# An antibody against the C-terminal helix of a GNAT acetyltransferase

A lone tryptophan sits among the glutamates of the C-terminal helix of this target, a GNAT family acetyltransferase from Oscillospiraceae. Together with a neighbouring strand and loop, the helix forms a largely acidic site with a hydrophobic patch. An antibody Fv directed at this site was mutated step by step, each variant being built on the best design so far and compared with it. Every structure and every effect on binding described here was computed, and none was measured.

Target sequence: MFDMQKLVYFTEGNRFAGSHSEGGGLIRYRVEPDRENEKLLAWCWHEDLCFERAKEKSEESFPLTQEGLDALVLWLQERFEEHT

Starting Fv: VH: QVQLTESGPGLVAPSQSLSITCTVSGFSLTLYQVHWVRQPPGKGLEWLVVIGPVGNTKYNSALKSRLSISKDNSKSQVFLKMNSLQTDDTAMYYCARDSSMDYWGQGTTLTVSS VL: DIELTQSPATLSVTPGDSVSLSCRASQSISIRLHWYQQKSHESPRLLIKYASVLHSGIPSRFSGSGSGTDFTLSINSVETEDFGMYFCQQSKNWPTTFGGGTKLEIK

Predicted structure:
């Protein structure tokens, strides 16, 4: 449902940005690894603007693990469902 | 830093109405849902109601006829109203953020007594 | 409604013991299960979200596991500040519901 990379993409240091739209709703999101602290950093917003210009973003962190990535995806789904 | 603070009347007579306010800071009510949860003295947690980012609501069905929730995004305030109070509505009332209730207020005590 | 059954109701331990608290859901809730601590005269505090994700600022002696219907909160080497009530909460279906709690008390 949500476009997302596998864990290895992030453990290799890569950043990801995606979006999802459905029924007139929109979510955009950005995920970055913080390998020093073993975290996945996540932001999402509902404005049709890039990360730098969006004025209201939700922010959360998760462990840099498969369990953390699974929770991150559910967190994005919840943010979208709350806005539709 | 995320903070929620409840304020309410403290003591209310039976059959009257409760109005309590949750004032939030450190996040936008346009991004997060806010819940009301109560706890009678010495007992567990009872979920009451939620209001979401776009104003959608869900209510505890056992209390729905007596509850209403609203908010003012610009004032960062969420309002709970409960009608026809009875003595067993005596409890601590909390507001909490998000489906995982990651932040809670300190709570406000309601005592319903004549 | 989804019922959450916590066991045991009370767990008496000595500081330094390691313990596990159980939460069982009446139907599958995937990993949408969250754990809270409530000390006497305080608000609940989130410990674990999504079954296994430690909330910011929570000591690493706390951990969570499980998916579906059976969930466990573990405390490795209980400290004196850990005594109090522990609740689970599911966010899979409306209405969101809480377990009845487990009291962790000093032996």

The prefixes H: and L: mark the antibody's heavy and light chains, and residues without a prefix belong to the target. Numbering is sequential along each chain and follows no antibody scheme.

In the starting model, the light chain covered the hydrophobic patch, with L:Tyr50 lying against Phe62, Ala71, Leu74, Trp75 and Glu78. The heavy chain reached from the loop at Glu56 and Lys57 to the end of the helix at Glu82 and His83.

## The first CDR of each chain

The double mutation H:L31K/L:I31L was predicted to bind better than the starting design. In CDR-H1, H:Leu31 had rested against Glu56 and Lys57. Lysine kept those contacts and added a hydrogen bond to the Lys57 backbone, and its long stem and charged tip plausibly suited an acidic loop. In CDR-L1, L:Ile31 had touched Ala71 and Leu74, whereas leucine retained only Leu74.

Elsewhere, L:Ser91 gained a hydrogen bond to Glu78, while H:Thr30 lost its bond to Glu56 and H:Gln33 stopped packing against Glu82, though it remained hydrogen-bonded to it. Neither mutation was tested alone, so the credit could not be divided. Both were carried forward.

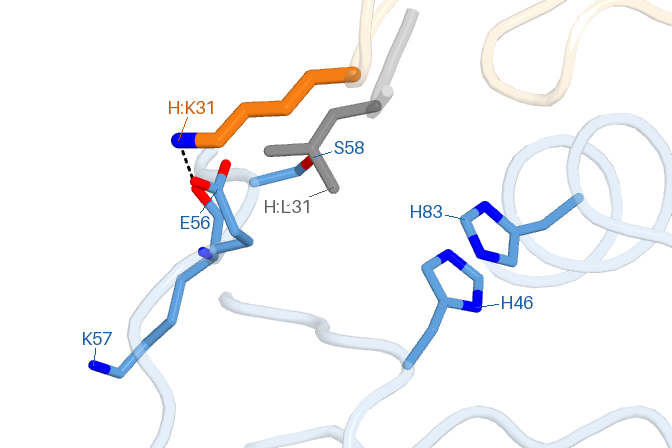
The H:L31K mutation beside Glu56, Lys57 and Ser58, with the old side chain in gray, the new one in orange and target residues in blue. These views use one predicted model apiece and draw its polar contacts as dashes; the text counts only contacts that most of the models share.

## The heavy chain at the end of the helix

With H:V54K, computed binding went down sharply. Valine at this CDR-H2 position had packed against His83, and lysine did so too, but H:Gln33 traded its hydrogen bond to Glu82 for simple packing. A long, charged side chain may have disturbed a spot suited to a compact hydrophobic one. The target's overall acidity was evidently no guarantee that an added positive charge would help.

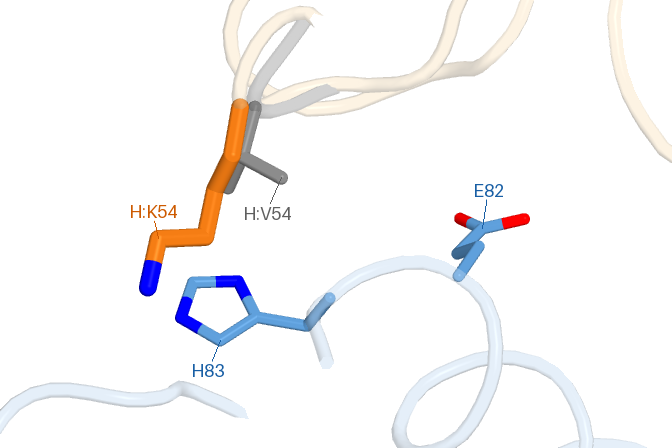
The H:V54K mutation near Glu82 and His83.

H:Q33N also ranked far lower. Asparagine preserved the hydrogen bond that glutamine had made to Glu82 and packed against that residue as well. However, H:Ser99 in CDR-H3 switched its own hydrogen bond from Glu78 to Glu82. Shortening the amide side chain by one methylene group may have forced the neighbouring loop to adjust, at the expense of its hold on Glu78.

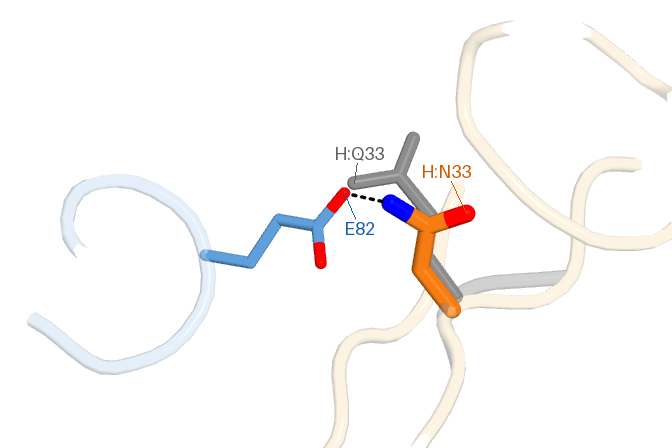
The H:Q33N mutation next to Glu82.

The pair H:Y32F/H:D98T was predicted to be harmful. Position H:32 was peripheral, with tyrosine grazing Glu59 and phenylalanine grazing Ser58. H:Asp98 in CDR-H3 had formed a salt bridge with Arg79 while lying close to the like charge of Glu82. Threonine removed both the attraction and the repulsion, and hardly reached either residue.

The hydrogen bonds from H:Gln33 to Glu82 and from H:Ser99 to Glu78 disappeared, as did the contact of H:Val54 with His83. New bonds to Glu82 from H:Asn56 and the H:Ser99 backbone apparently did not compensate.

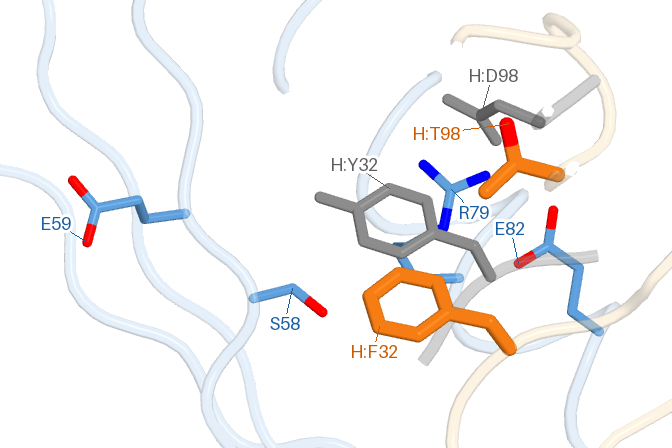
The H:Y32F/H:D98T mutations with Ser58, Glu59, Arg79 and Glu82.

For H:Y32K/H:D98Y, at the same positions, predicted affinity was again lower. The lysine only brushed Ser58, and the new tyrosine lay against Arg79 without being able to pair with its charge. H:Gln33 and H:Ser99 once more lost their hydrogen bonds to Glu82 and Glu78. These two variants suggested that the salt bridge and surrounding bonds outweighed the repulsion from Glu82, although H:Tyr32 had changed in both.

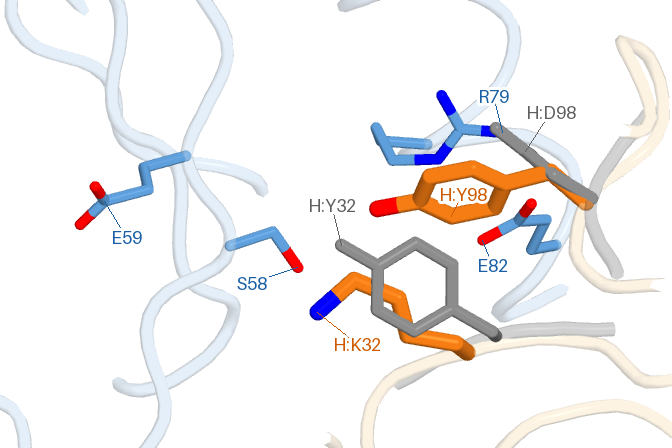
The H:Y32K/H:D98Y mutations with Ser58, Glu59, Arg79 and Glu82.

## CDR-H1 and its neighbours

H:K31R ranked lower than the best design so far. Arginine still touched Lys57, but it lost the lysine's contact with Glu56 and its hydrogen bond to the Lys57 backbone. H:Thr30 regained its bond to Glu56, and H:Asn56 formed one to the Glu82 backbone. Since the charge was unchanged, the difference probably lay in shape, with the broad guanidinium group fitting the loop less well than a small amino group.

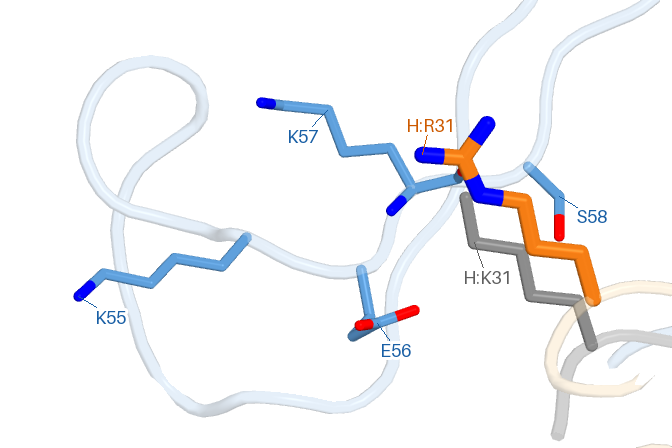
The H:K31R mutation beside Lys55, Glu56, Lys57 and Ser58.

The combination H:Q33N/H:N56T was predicted to bind worse. As before, asparagine at H:33 bonded to Glu82 and packed against it, while H:Ser99 let go of Glu78. H:Asn56 had made only glancing contact with Glu82, and its threonine replacement hydrogen-bonded to the backbone of Thr84. The setback was smaller than with H:Q33N alone, so that bond may have offset part of the cost.

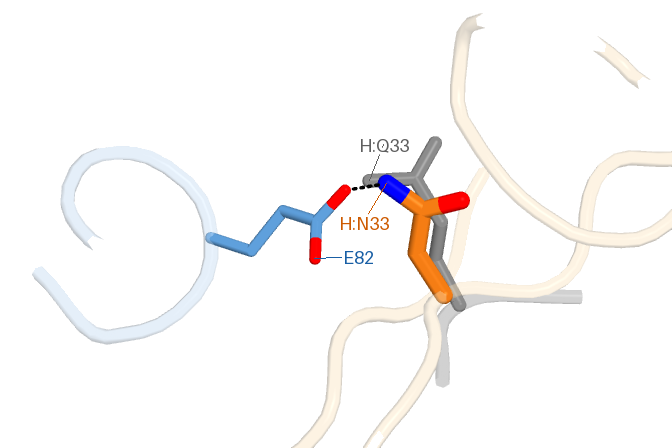
The H:Q33N mutation of the H:Q33N/H:N56T variant, shown with Glu82.

## The hydrophobic patch and its margins

L:L31A/L:Y50Q ranked far lower, and the complex could not be modelled with confidence. In the best design so far, L:Leu31 touched Leu74, while L:Tyr50 in CDR-L2 spread over Ala71, Leu74, Trp75 and Glu78 and hydrogen-bonded to Glu78. Both replacements removed nonpolar surface from this patch, which was a likely cause, but the new contacts could not be reliably read.

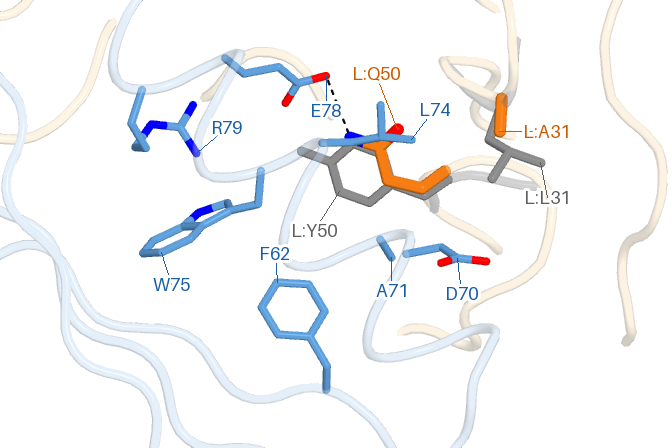
The L:L31A/L:Y50Q mutations with Asp70, Ala71, Leu74, Trp75 and Glu78.

On its own, L:Y50N was predicted to be very harmful, and it too left the position of the antibody uncertain. This variant showed that replacing the tyrosine could be enough to unsettle the model. A small amide can donate a hydrogen bond, but it presumably could not substitute for an aromatic ring that also covered Leu74 and Trp75.

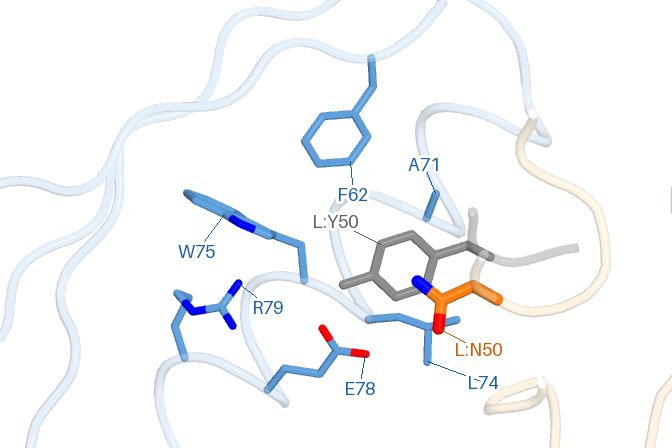
The L:Y50N mutation among Phe62, Ala71, Leu74, Trp75 and Glu78.

Computed binding went down steeply with H:N56D/L:L31T. The smaller, more polar threonine scarcely reached Leu74, against which leucine had packed. At H:56, a faint contact with Glu82 became an equally faint one with Thr84, and the aspartate added negative charge near an acidic surface. H:Asp98 also came close to the like-charged Glu78. Lost packing and added repulsion could each have contributed.

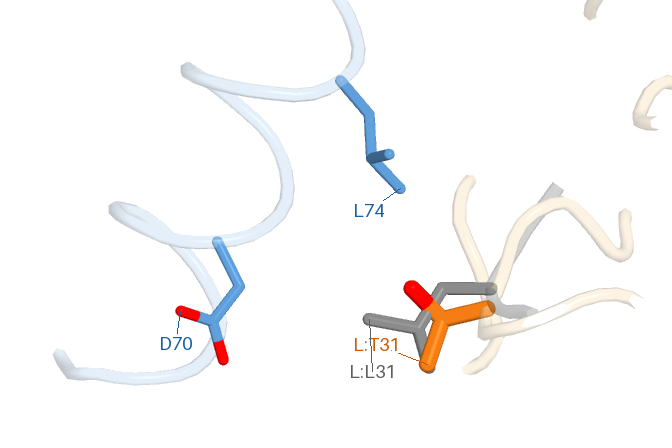
The L:L31T mutation of the H:N56D/L:L31T variant, shown with Asp70 and Leu74.

## Along the helix, from Arg79 and His83 to Glu67

The variant H:D98E was predicted to bind much worse. Glutamate kept the salt bridge with Arg79 and even escaped the close approach to Glu82. However, H:Ser99 lost its hydrogen bond to Glu78, and H:Lys31 lost its bond to the Lys57 backbone. The salt bridge alone was therefore insufficient. Aspartate probably had the length needed to make it while leaving the adjacent contacts in place.

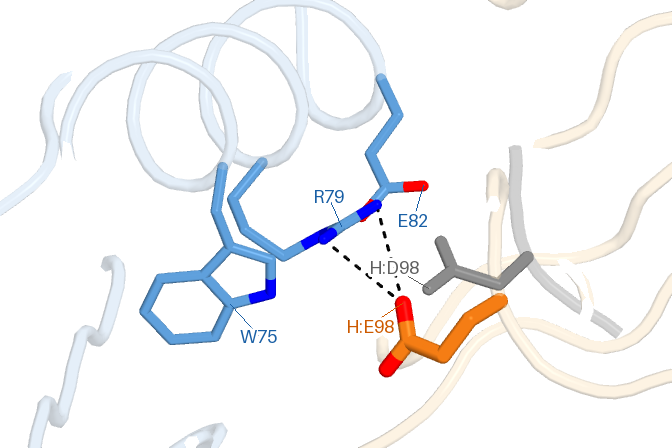
The H:D98E mutation with Trp75, Arg79 and Glu82.

H:P53L ranked far lower, and no dependable model of its complex emerged. H:Pro53 had sat against Glu82. Proline is compact and restricts the backbone, so leucine may have altered the CDR-H2 loop or crowded the end of the helix.

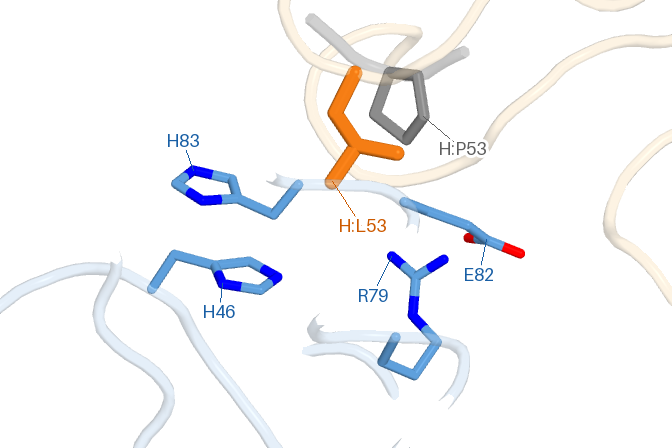
The H:P53L mutation near Arg79, Glu82 and His83.

Predicted affinity was much lower for H:K31R/L:R32M. L:Arg32 had packed against Leu74, hydrogen-bonded to Gln77 and formed salt bridges with Glu78 and Glu81. Methionine touched Ala71, Leu74 and Glu78 but could supply none of those polar interactions. Arginine at H:31 again lacked the bond to the Lys57 backbone, this time touching only Glu56. Because H:K31R alone had cost less, the loss of L:Arg32 probably accounted for the additional drop.

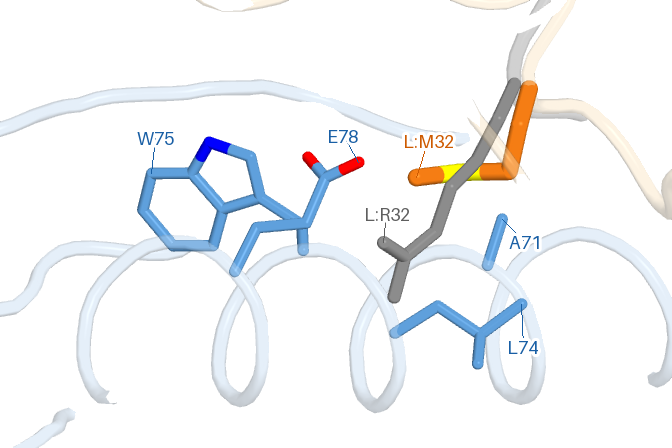
The L:R32M mutation with Ala71, Leu74, Trp75 and Glu78, with the old binder laid onto the new pose.

With H:P53I, computed binding went down markedly. Isoleucine made only slight contact with Glu82, where proline had packed. H:Gln33 gained packing against Glu82 and H:Asn56 bonded to its backbone, so the contacts did not fully explain the size of the loss. Together with the leucine variant, the result suggested that proline's shape mattered more than hydrophobic bulk.

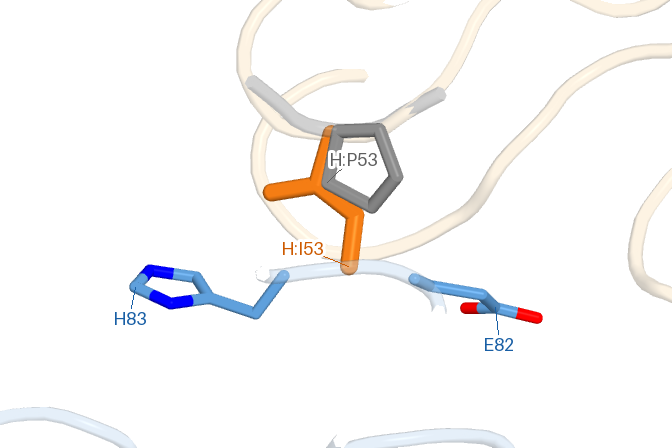
The H:P53I mutation beside Glu82 and His83.

L:S52A was predicted to be helpful and was kept. Serine at this CDR-L2 position had hardly touched Glu67, whereas alanine packed against it. The only other change noted was that H:Lys31 lost contact with Glu56. Removing a hydroxyl group that made no hydrogen bond to the target may have let the loop settle closer to the start of the helix.

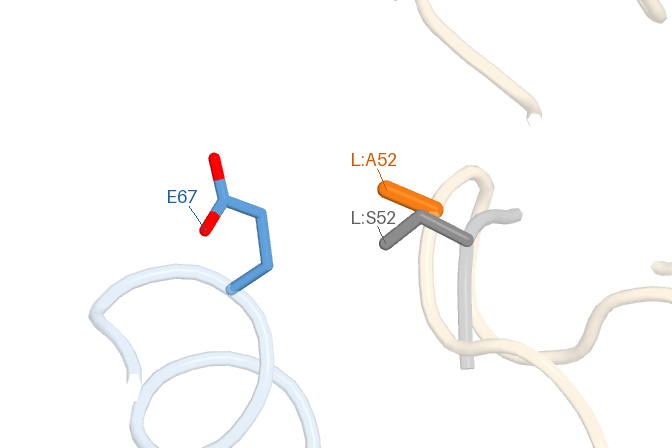
The L:S52A mutation next to Glu67.

## The whole interface

The best design overall carried H:L31K, L:I31L and L:S52A. It ranked far higher than the starting Fv, and its interface was modelled with confidence.

Final Fv: VH: QVQLTESGPGLVAPSQSLSITCTVSGFSLTKYQVHWVRQPPGKGLEWLVVIGPVGNTKYNSALKSRLSISKDNSKSQVFLKMNSLQTDDTAMYYCARDSSMDYWGQGTTLTVSS VL: DIELTQSPATLSVTPGDSVSLSCRASQSISLRLHWYQQKSHESPRLLIKYAAVLHSGIPSRFSGSGSGTDFTLSINSVETEDFGMYFCQQSKNWPTTFGGGTKLEIK

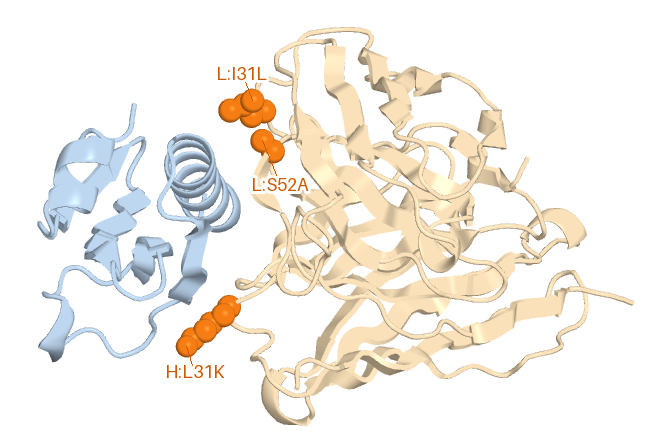
The final complex, with the target in pale blue, the binder in pale orange and side chains that differ from the start as orange spheres.

The predictions favored a binder that covers the hydrophobic patch and satisfies the charges around it. In the light chain, this meant an aromatic ring at L:50 over Leu74 and Trp75, arginine at L:32 for Glu78 and Glu81, and a small nonpolar residue at L:52 against Glu67. A sizeable aliphatic residue at L:31 also appeared suitable, though that position was never changed alone. Glu78 was the hub, engaged by L:Arg32, L:Tyr50, L:Ser91 and H:Ser99.

In the heavy chain, the predictions favored lysine at H:31 for the Lys57 backbone, glutamine at H:33 for Glu82, and aspartate at H:98 for Arg79, with compact proline and valine at H:53 and H:54 against the end of the helix. They argued against small polar residues over the hydrophobic patch, longer or bulkier side chains at H:53 and H:54, and changes that cost H:Ser99 its bond to Glu78. Even swaps that kept the charge or functional group ranked lower at H:31, H:33 and H:98, suggesting that this site selects for side-chain length and shape as well as chemistry.